# A minibinder interface on 3-dehydroquinate dehydratase

The surface covered by the binder on 3-dehydroquinate dehydratase from *Prochlorococcus marinus* comprises a short β-strand, the loops around it and the neighbouring helices. The binder has 63 residues, with two helices and two strands. All structures and binding outcomes described here are computed predictions, not measurements.

Target sequence: MDLLLINGPNLNLVGKREPSIYGSQTLEDIQEELLTLANELGANLKFFQSNSEGEMIDCIQNSVGSIDGILINAGAYTHTSIALRDALLGVAIPYVEVHLSNIYSREEFRHKSFLSDKALGLVCGFGANSYQLALEGIVSYLKRV

Starting binder sequence: MFNLKLDKDEEKVLEAAKKFLKEFKKENKNATSKFFKTKDGDFGFAYFPEGFDFFEDFFKRFQ

Computed backbone of the complex, before any changes:
């Protein structure tokens, strides 16, 4: 099965700033560990990161026919982007919403997500392990269907 | 393992997440939501519909 992890704005700075919020692992460190887990689960995992809403939308659209499941940490676009929501619903690829931090412990405007009501699942608040839990969840789901 | 002792800030986080889940559960009555506090002090939650059992294996790694 072919999976895609999408990381939105500012997630390229993970492990380089604010380790008390996001942990000390870089995005590259997290992705390396995820590749190890994906191989153990029998999945091919691809990565994409962009600060651009438009590039993320294009990436989602280009996944049709080649990607079986999406893990998405959309950063701030989680709370603002109807366009990203529409892209995910339009391609109808199962997706899991992921956050490094517990968004409900942060500002109230982060409590609203445009992505989570149609997501297969949601994981937040476990740092880098949020990604690993989401990966296990989507693989388990796809093996049942 | 689900007997959480929460401080006041963690209780606020739980209540905010419950408001969100109330709307979400309306469409997915069999969904599982779990709130977890790890040994390292991380406090988070996961939500998956329809009986995903991987939560137990996940939390064994971090308990």
């Amino acid at each position: 099965m072919d999976l895609l992890l999408i990381n939105g704005p500012n997630l390229n700075l993970v492990g380089k700033r604010e380790p008390s919020i996001y942990g000390s692992q870089t995005l590259e460190d997290i992705q390396e560990e995820l590749l190890t887990l994906a191989n153990e689960l029998g999945a091919n995992l691809k990565f994409f990161q962009s600060n651009s809403e438009g590039e993320m939308i294009d990436c989602i659209q280009n996944s049709v026919g080649s990607i079986d499941g999406i893990l998405i940490n959309a950063g701030a676009y989680t709370h603002t982007s109807i366009a990203l929501r529409d892209a995910l619903l339009g391609v109808a690829i199962p997706y899991v919403e992921v956050h490094l931090s517990n968004i409900y412990s942060r500002e109230e405007f982060r409590h609203k997500s445009f992505l989570s009501d149609k997501a297969l699942g949601l994981v937040c608040g476990f740092g880098a392990n949020s990604y690993q839990l989401a990966l296990e969840g989507i693989v388990s789901y796809l093996k049942r269907v | 393992m689900f007997n959480l002792k929460l401080d006041k800030d963690e209780e606020k986080v739980l209540e905010a997440a419950k408001k969100f889940l109330k709307e979400f559960k309306k469409e997915n009555k069999n969904a599982t939501s779990k709130f977890f506090k790890t040994k390292d002090g991380d406090f988070g939650f996961a939500y998956f519909p329809e009986g995903f059992d991987f939560f137990e294996d996940f939390f064994k790694r971090f308990q």

The target strand runs from G121 to C124, between loop residues L120 and G125. The site also takes in Y104, S116, D117, F126 and a helix spanning N129 to Y141. Every target residue discussed is numbered 96 or above, and all lower numbers belong to the binder. Each mutant is built on the running best and compared with it, beginning with the starting design, which the model cannot place on the target with confidence.

## The second strand and its surroundings

Incorporating F45H and F62S is not expected to alter affinity appreciably. These mutations put polar side chains in place of phenylalanines in the binder's second strand and second helix. Neither design has a reliable pose from which to read contacts, and the starting design remains the running best.

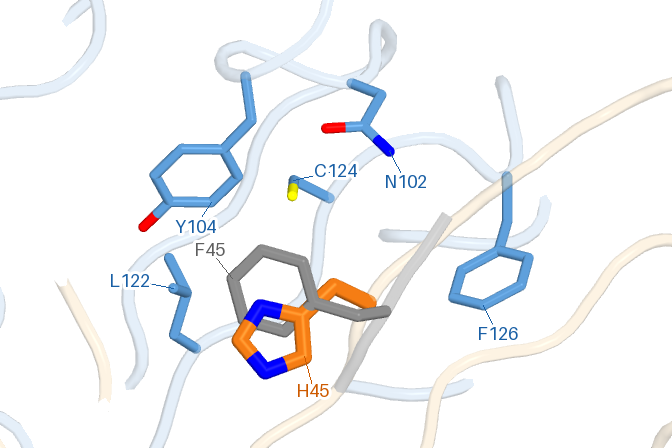
F45H near target N102, Y104, L122 and C124, with the old side chain in gray, the new one in orange and target residues in blue. The close-ups each come from a single predicted structure, whose polar contacts are dashed; a bond that most other predictions lack is treated as absent in the text.

For P49A, predicted binding to the target is higher. The binder now has a defined pose, in which A49, in the loop after the second strand, rests against target L120 and forms a backbone hydrogen bond with it. Proline lacks an amide hydrogen and restricts the chain, so its removal plausibly lets this segment pair with the target. The mutant becomes the running best.

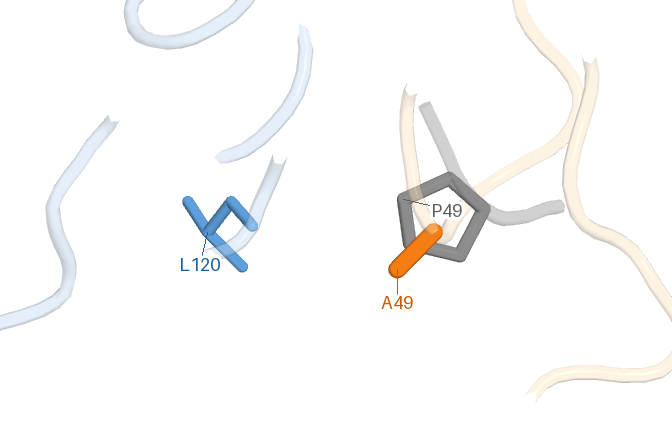
P49A beside target L120.

According to the structural model, F24Y with R61N leaves binding essentially unaffected. In the first helix, F24 only grazes target S116, D117 and A119, whereas Y24 lies against D117 and hydrogen-bonds to the backbone of A119 and L120. In the second helix, N61 gives up the salt bridge from R61 to target E136. The gain and loss may cancel, or both may matter little. Neither mutation is kept.

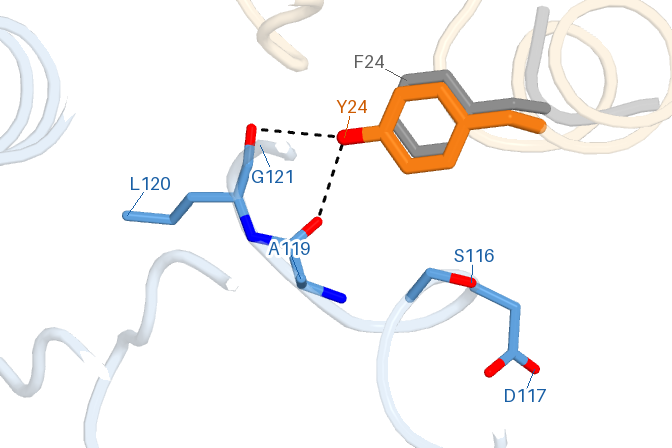
F24Y with target S116, D117, A119 and L120.

When it comes to A46P with R61H, modelled binding gets far worse. Beforehand, A46 in the second strand contacts target V123 and R61 pairs with E136; afterwards, the binder cannot be placed reliably. Since the previous mutant tolerates losing that salt bridge, a strand-disrupting proline is the likelier cause, though it is not tested alone. Both mutations are dropped.

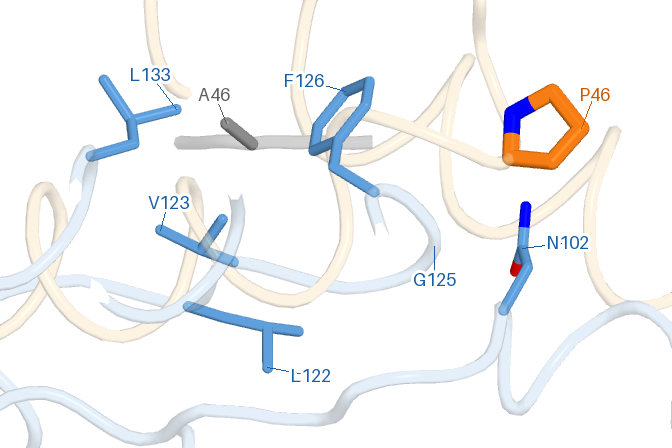
A46P laid onto the earlier design's pose, near target L122, V123 and L133.

With F52L, binding holds steady, per the model. In the binder's loop, F52 lies against target S140, Y141 and R144, while the smaller leucine merely brushes R144. Binder F48 also loses contact with L133. These contacts appear dispensable in this design, and the running best keeps F52.

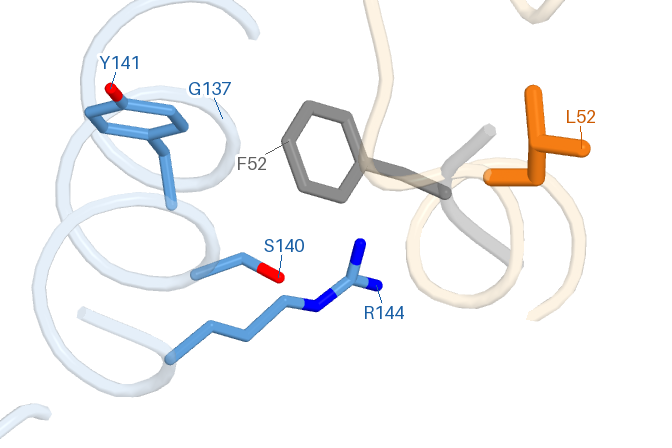
F52L facing target G137, S140, Y141 and R144.

The variant carrying G44Y and F59V loses much of its predicted affinity. G44, in the second strand, lies just within reach of target N102, C124, G125 and F126, and F59, in the second helix, meets F126 and L133. The mutant has no dependable pose and is discarded. Tyrosine may crowd the close approach that glycine allows, although the shorter side chain at 59 could contribute.

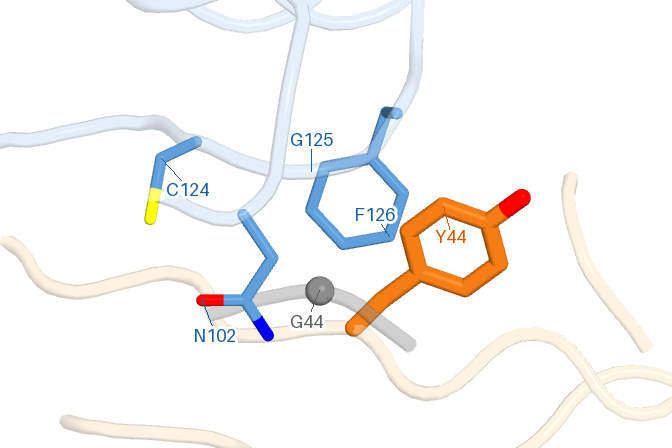
G44Y among target N102, C124, G125 and F126.

Incorporating G44K and F62M is predicted to reduce affinity sharply. The pose again becomes uncertain, so it is unclear whether methionine could replace the contact between F62 and target N129. Lysine and tyrosine differ chemically but are both much larger than glycine, which suggests a shortage of room at position 44. The running best is unchanged.

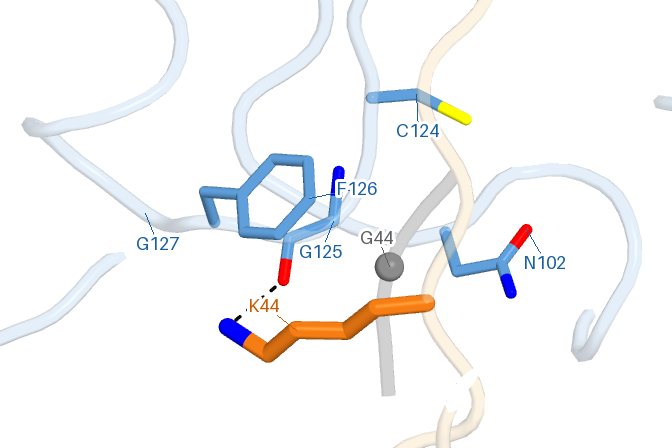
G44K beside target N102 and the stretch from C124 to G127.

For F48V with A49V, computed binding is lower. In the running best, the F48 ring reaches from the second strand into a nonpolar patch of target V96, G121, V123, L133 and G137, while A49 pairs with L120. Valine may be too short for that patch or too branched for the loop, but the mutant's placement is too uncertain to distinguish these possibilities. It is set aside.

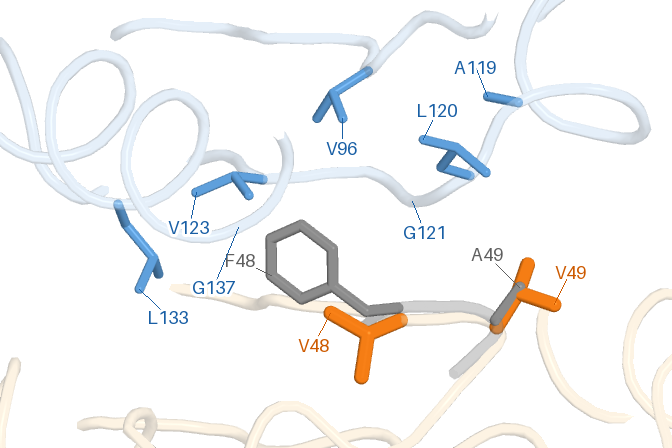
F48V and A49V with target V96, L120, G121, V123, L133 and G137.

## The first helix and the contacts along the target strand

According to the structural model, F24L increases binding to the target. Where phenylalanine only skims S116, D117 and A119, leucine settles against S116 and D117, although binder F48 loses its contact with L133. A branched aliphatic side chain seems to fit this spot better than a flat ring. F24L joins P49A in the running best.

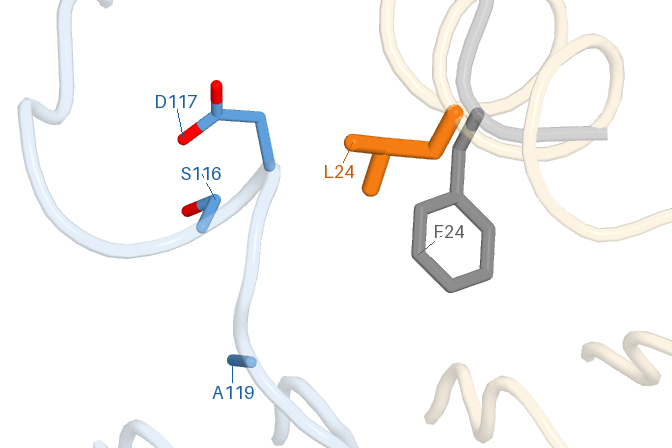
F24L against target S116, D117 and A119.

In the case of E27G with F54I, predicted binding stays about where it was. Glycine removes a marginal contact between the first helix and target K118. In the loop, I54 retains the contacts of F54 with L133 and E136 but not G137. Elsewhere, binder F52 gains L120 and F48 loses V123. Packing appears to be redistributed without net benefit, and neither mutation is retained.

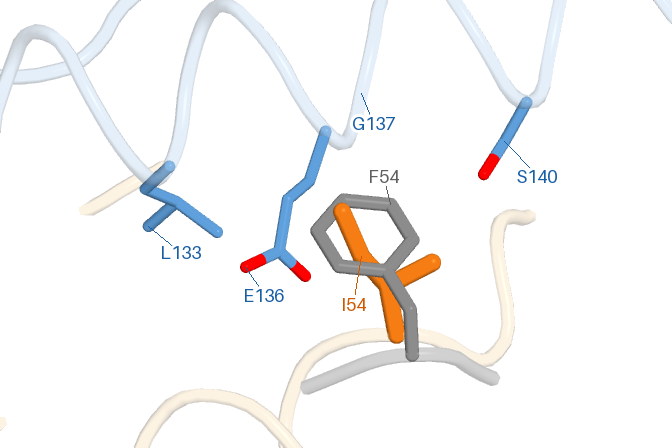
F54I near target L133, E136, G137 and S140.

With L24F and F59M, binding drops, per the model. M59 loses the hold of F59 on target F126 and L133. Binder F55 picks up L133 as A46 leaves it, and F52 parts from R144. Undoing the favourable F24L probably contributes, although the restored ring still meets S116 and D117, so contacts alone do not explain the preference for leucine. The running best keeps L24 and F59.

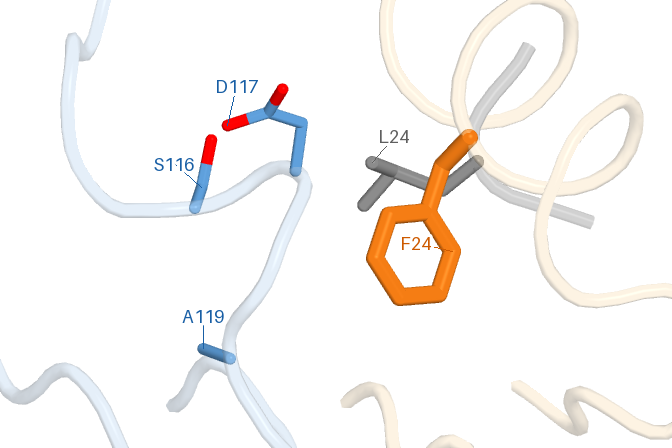
L24F beside target S116, D117 and A119.

The F48Y and A49F variant of the binder loses affinity in the prediction. F49 preserves the backbone bond and packing with target L120. Y48, however, leaves the patch of V96, V123 and G137 and only grazes L120 and G121, while binder A46 loses V123 and L133 and E50 loses Y141. The cost of burying a hydroxyl in a nonpolar site is a reasonable explanation, though bulk at 49 cannot be excluded. The pair is not kept.

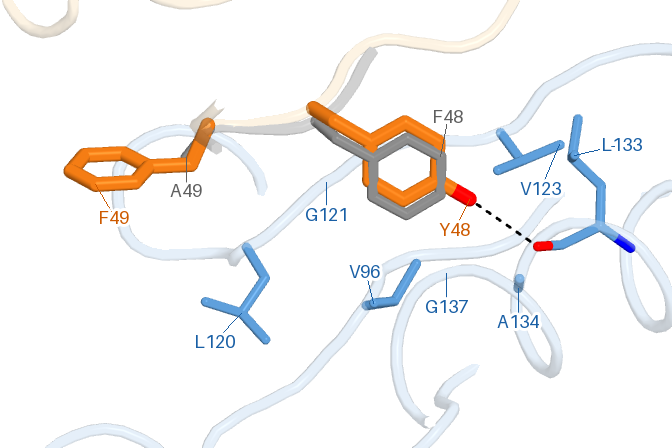
F48Y and A49F with target V96, L120, G121, V123 and G137.

Incorporating F20H and F45Q is expected to boost affinity. In the first helix, F20 lies against target Y104, S116 and L122; H20 stays against Y104 and hydrogen-bonds to both Y104 and S116. In the second strand, Q45 keeps the packing of F45 with Y104 and C124 and its backbone bond to C124, exchanging contact with L122 for a hydrogen bond to N102. Binder F55 also replaces A46 against L133. Polar side chains plausibly suit the hydroxyl and amide groups here, but the two mutations cannot be credited separately. Both enter the running best.

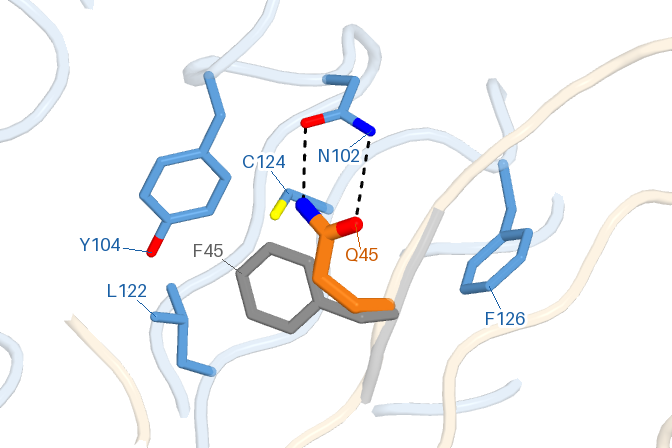
F45Q among target N102, Y104, L122 and C124.

For V13A with E27I, both in the first helix, modelled binding is higher. A13 touches target Y104 and S105, as valine does. E27 holds a negative charge close to target D117, whereas I27 rests against that residue, so relief of repulsion is a plausible, though unisolated, explanation. Binder A46 regains L133 from F55, and Q45 loses its bond to N102, which therefore seems inessential. Both mutations are carried forward.

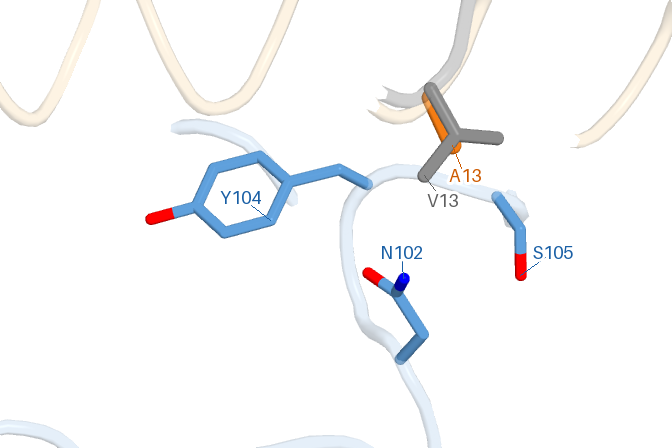
V13A next to target N102, Y104 and S105.

## The binder's loop and the flanks of the site

According to the structural model, F35A with F54A increases binding. Position 35, in the first strand, has no persistent target contact before or after. A54 gives up the contacts of F54 with target L133, G137 and S140, while binder F52 leaves Y141 and gains L133 and E136. E50 acquires a backbone hydrogen bond to R144, and A46 loses L133. Removing one ring may let its neighbour settle on the target helix, although an indirect effect of F35A is possible. This mutant becomes the running best.

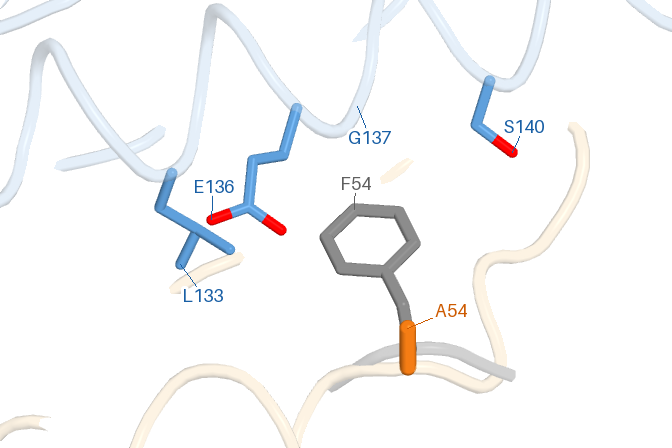
F54A facing target L133, E136, G137 and S140.

When it comes to H20K with D42Q, predicted binding gets worse. K20 still lies against target Y104 and bonds to S116, but lacks histidine's hydrogen bond to Y104. In the second strand, Q42 meets F126 just as aspartate does, and Q45 recovers its bond to N102. The missing bond to Y104 may be responsible, though both mutations also make the binder more positive. Neither is adopted.

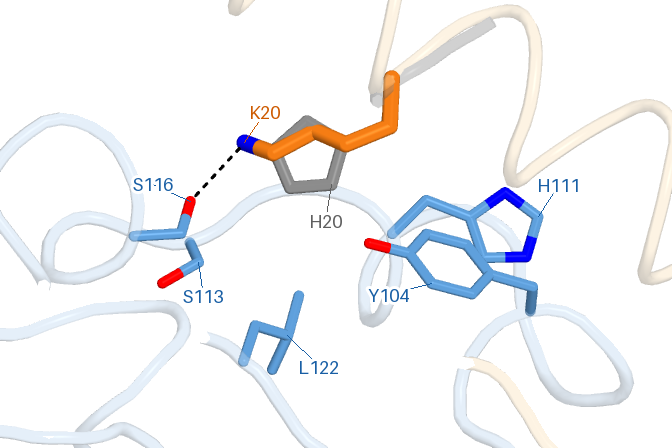
H20K with target Y104, H111, S113 and S116.

With L24A, binding drops steeply, per the model. Alanine does not sustain leucine's packing against target S116 and D117, and the effect spreads: binder H20 loses its hydrogen bonds to Y104 and S116 and comes to touch H111, while D42 leaves F126. This single mutation suggests that leucine helps position the first helix for its other interactions. L24 stays in the running best.

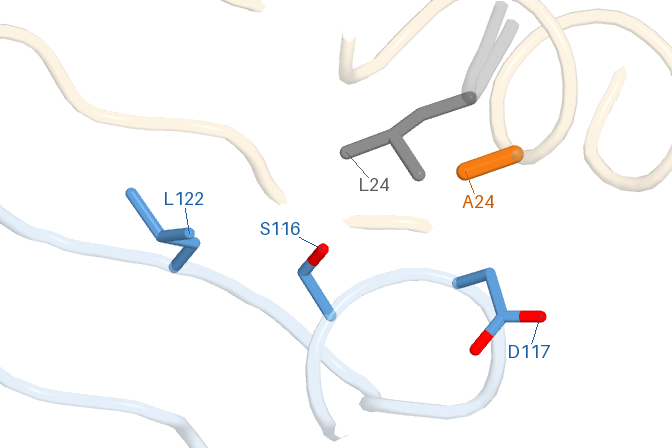
L24A near target S116, D117 and L122.

The variant carrying F52Y and F59I roughly keeps its predicted affinity. Y52 preserves the ring's contacts with target L133, E136, G137 and S140 and adds a hydrogen bond to E136. I59 no longer reaches F126 or L133, although binder T38 now meets F126. The new interactions may offset those lost, and the running best is unchanged.

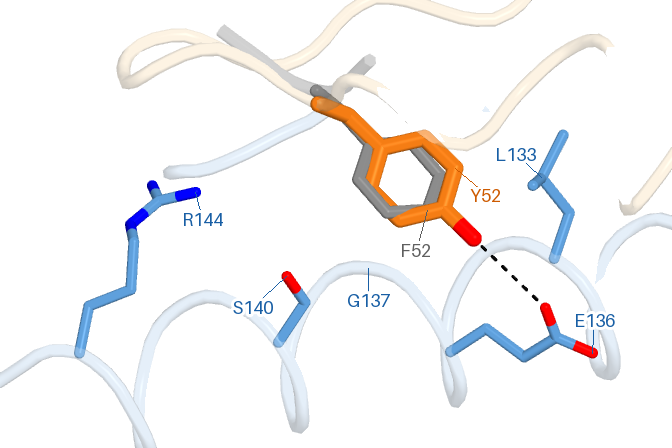
F52Y alongside target L133, E136, G137 and S140.

Incorporating G44I is predicted to reduce affinity greatly. Isoleucine makes fuller contact with target G125 and F126 than glycine does, yet binder D42 loses F126, and the distant E50 loses both its packing with L120 and its backbone bond to R144. The side chain probably wedges the strand out of position. The mutation is rejected, and it shows that bulk at 44 can suffice for a predicted loss like those seen in the tyrosine and lysine mutants.

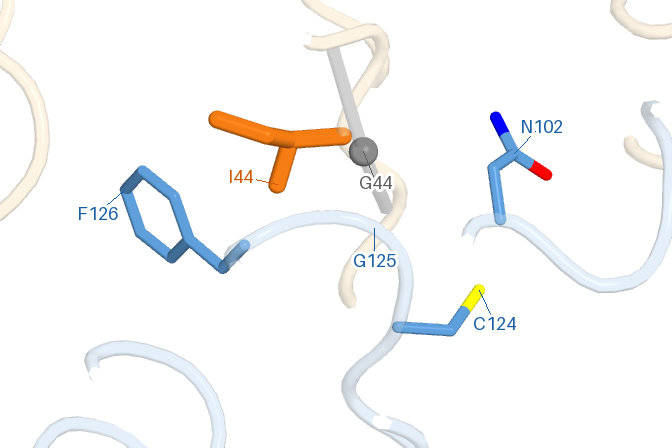
G44I against target N102, C124, G125 and F126.

## The interface as a whole

The best design overall carries V13A, F20H, F24L, E27I, F35A, F45Q, P49A and F54A. Its predicted binding is far better than that of the starting design, and its interface is modelled with confidence.

Final binder sequence: MFNLKLDKDEEKALEAAKKHLKELKKINKNATSKAFKTKDGDFGQAYFAEGFDAFEDFFKRFQ

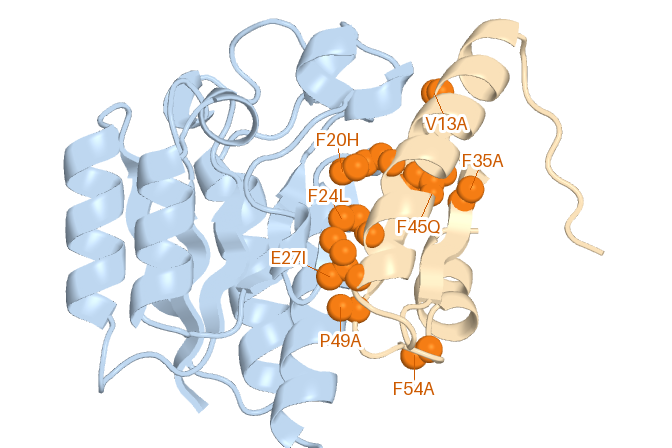
The final complex, with the target in pale blue, the binder in pale orange and side chains that differ from the start as orange spheres.

The predictions favour a binder that pairs its backbone with the target's, through Q45 to C124, Y47 to L122 and A49 to L120. Along this segment they favour glycine at 44 and phenylalanine at 48, which covers the nonpolar patch around target V96 and V123.

Against target Y104, S116 and D117, the preferred first helix offers a hydrogen-bonding histidine at 20, leucine at 24 and an uncharged side chain at 27, with alanine sufficient at 13. Of these, only leucine is supported by single mutations. Along the target helix, the favoured arrangement has an aromatic ring at 52 beside a small residue at 54. F58, F59, R61 and F62 extend that contact, although the packing of F59 and the salt bridge of R61 can each be lost in a double mutant at little predicted cost.

The clearest things to avoid are bulk at 44, proline at 49, and alanine or an aromatic ring at 24. With less certainty, because the mutations come in pairs, the predictions also disfavour proline at 46, valine or tyrosine at 48, lysine at 20 and a negative charge facing target D117.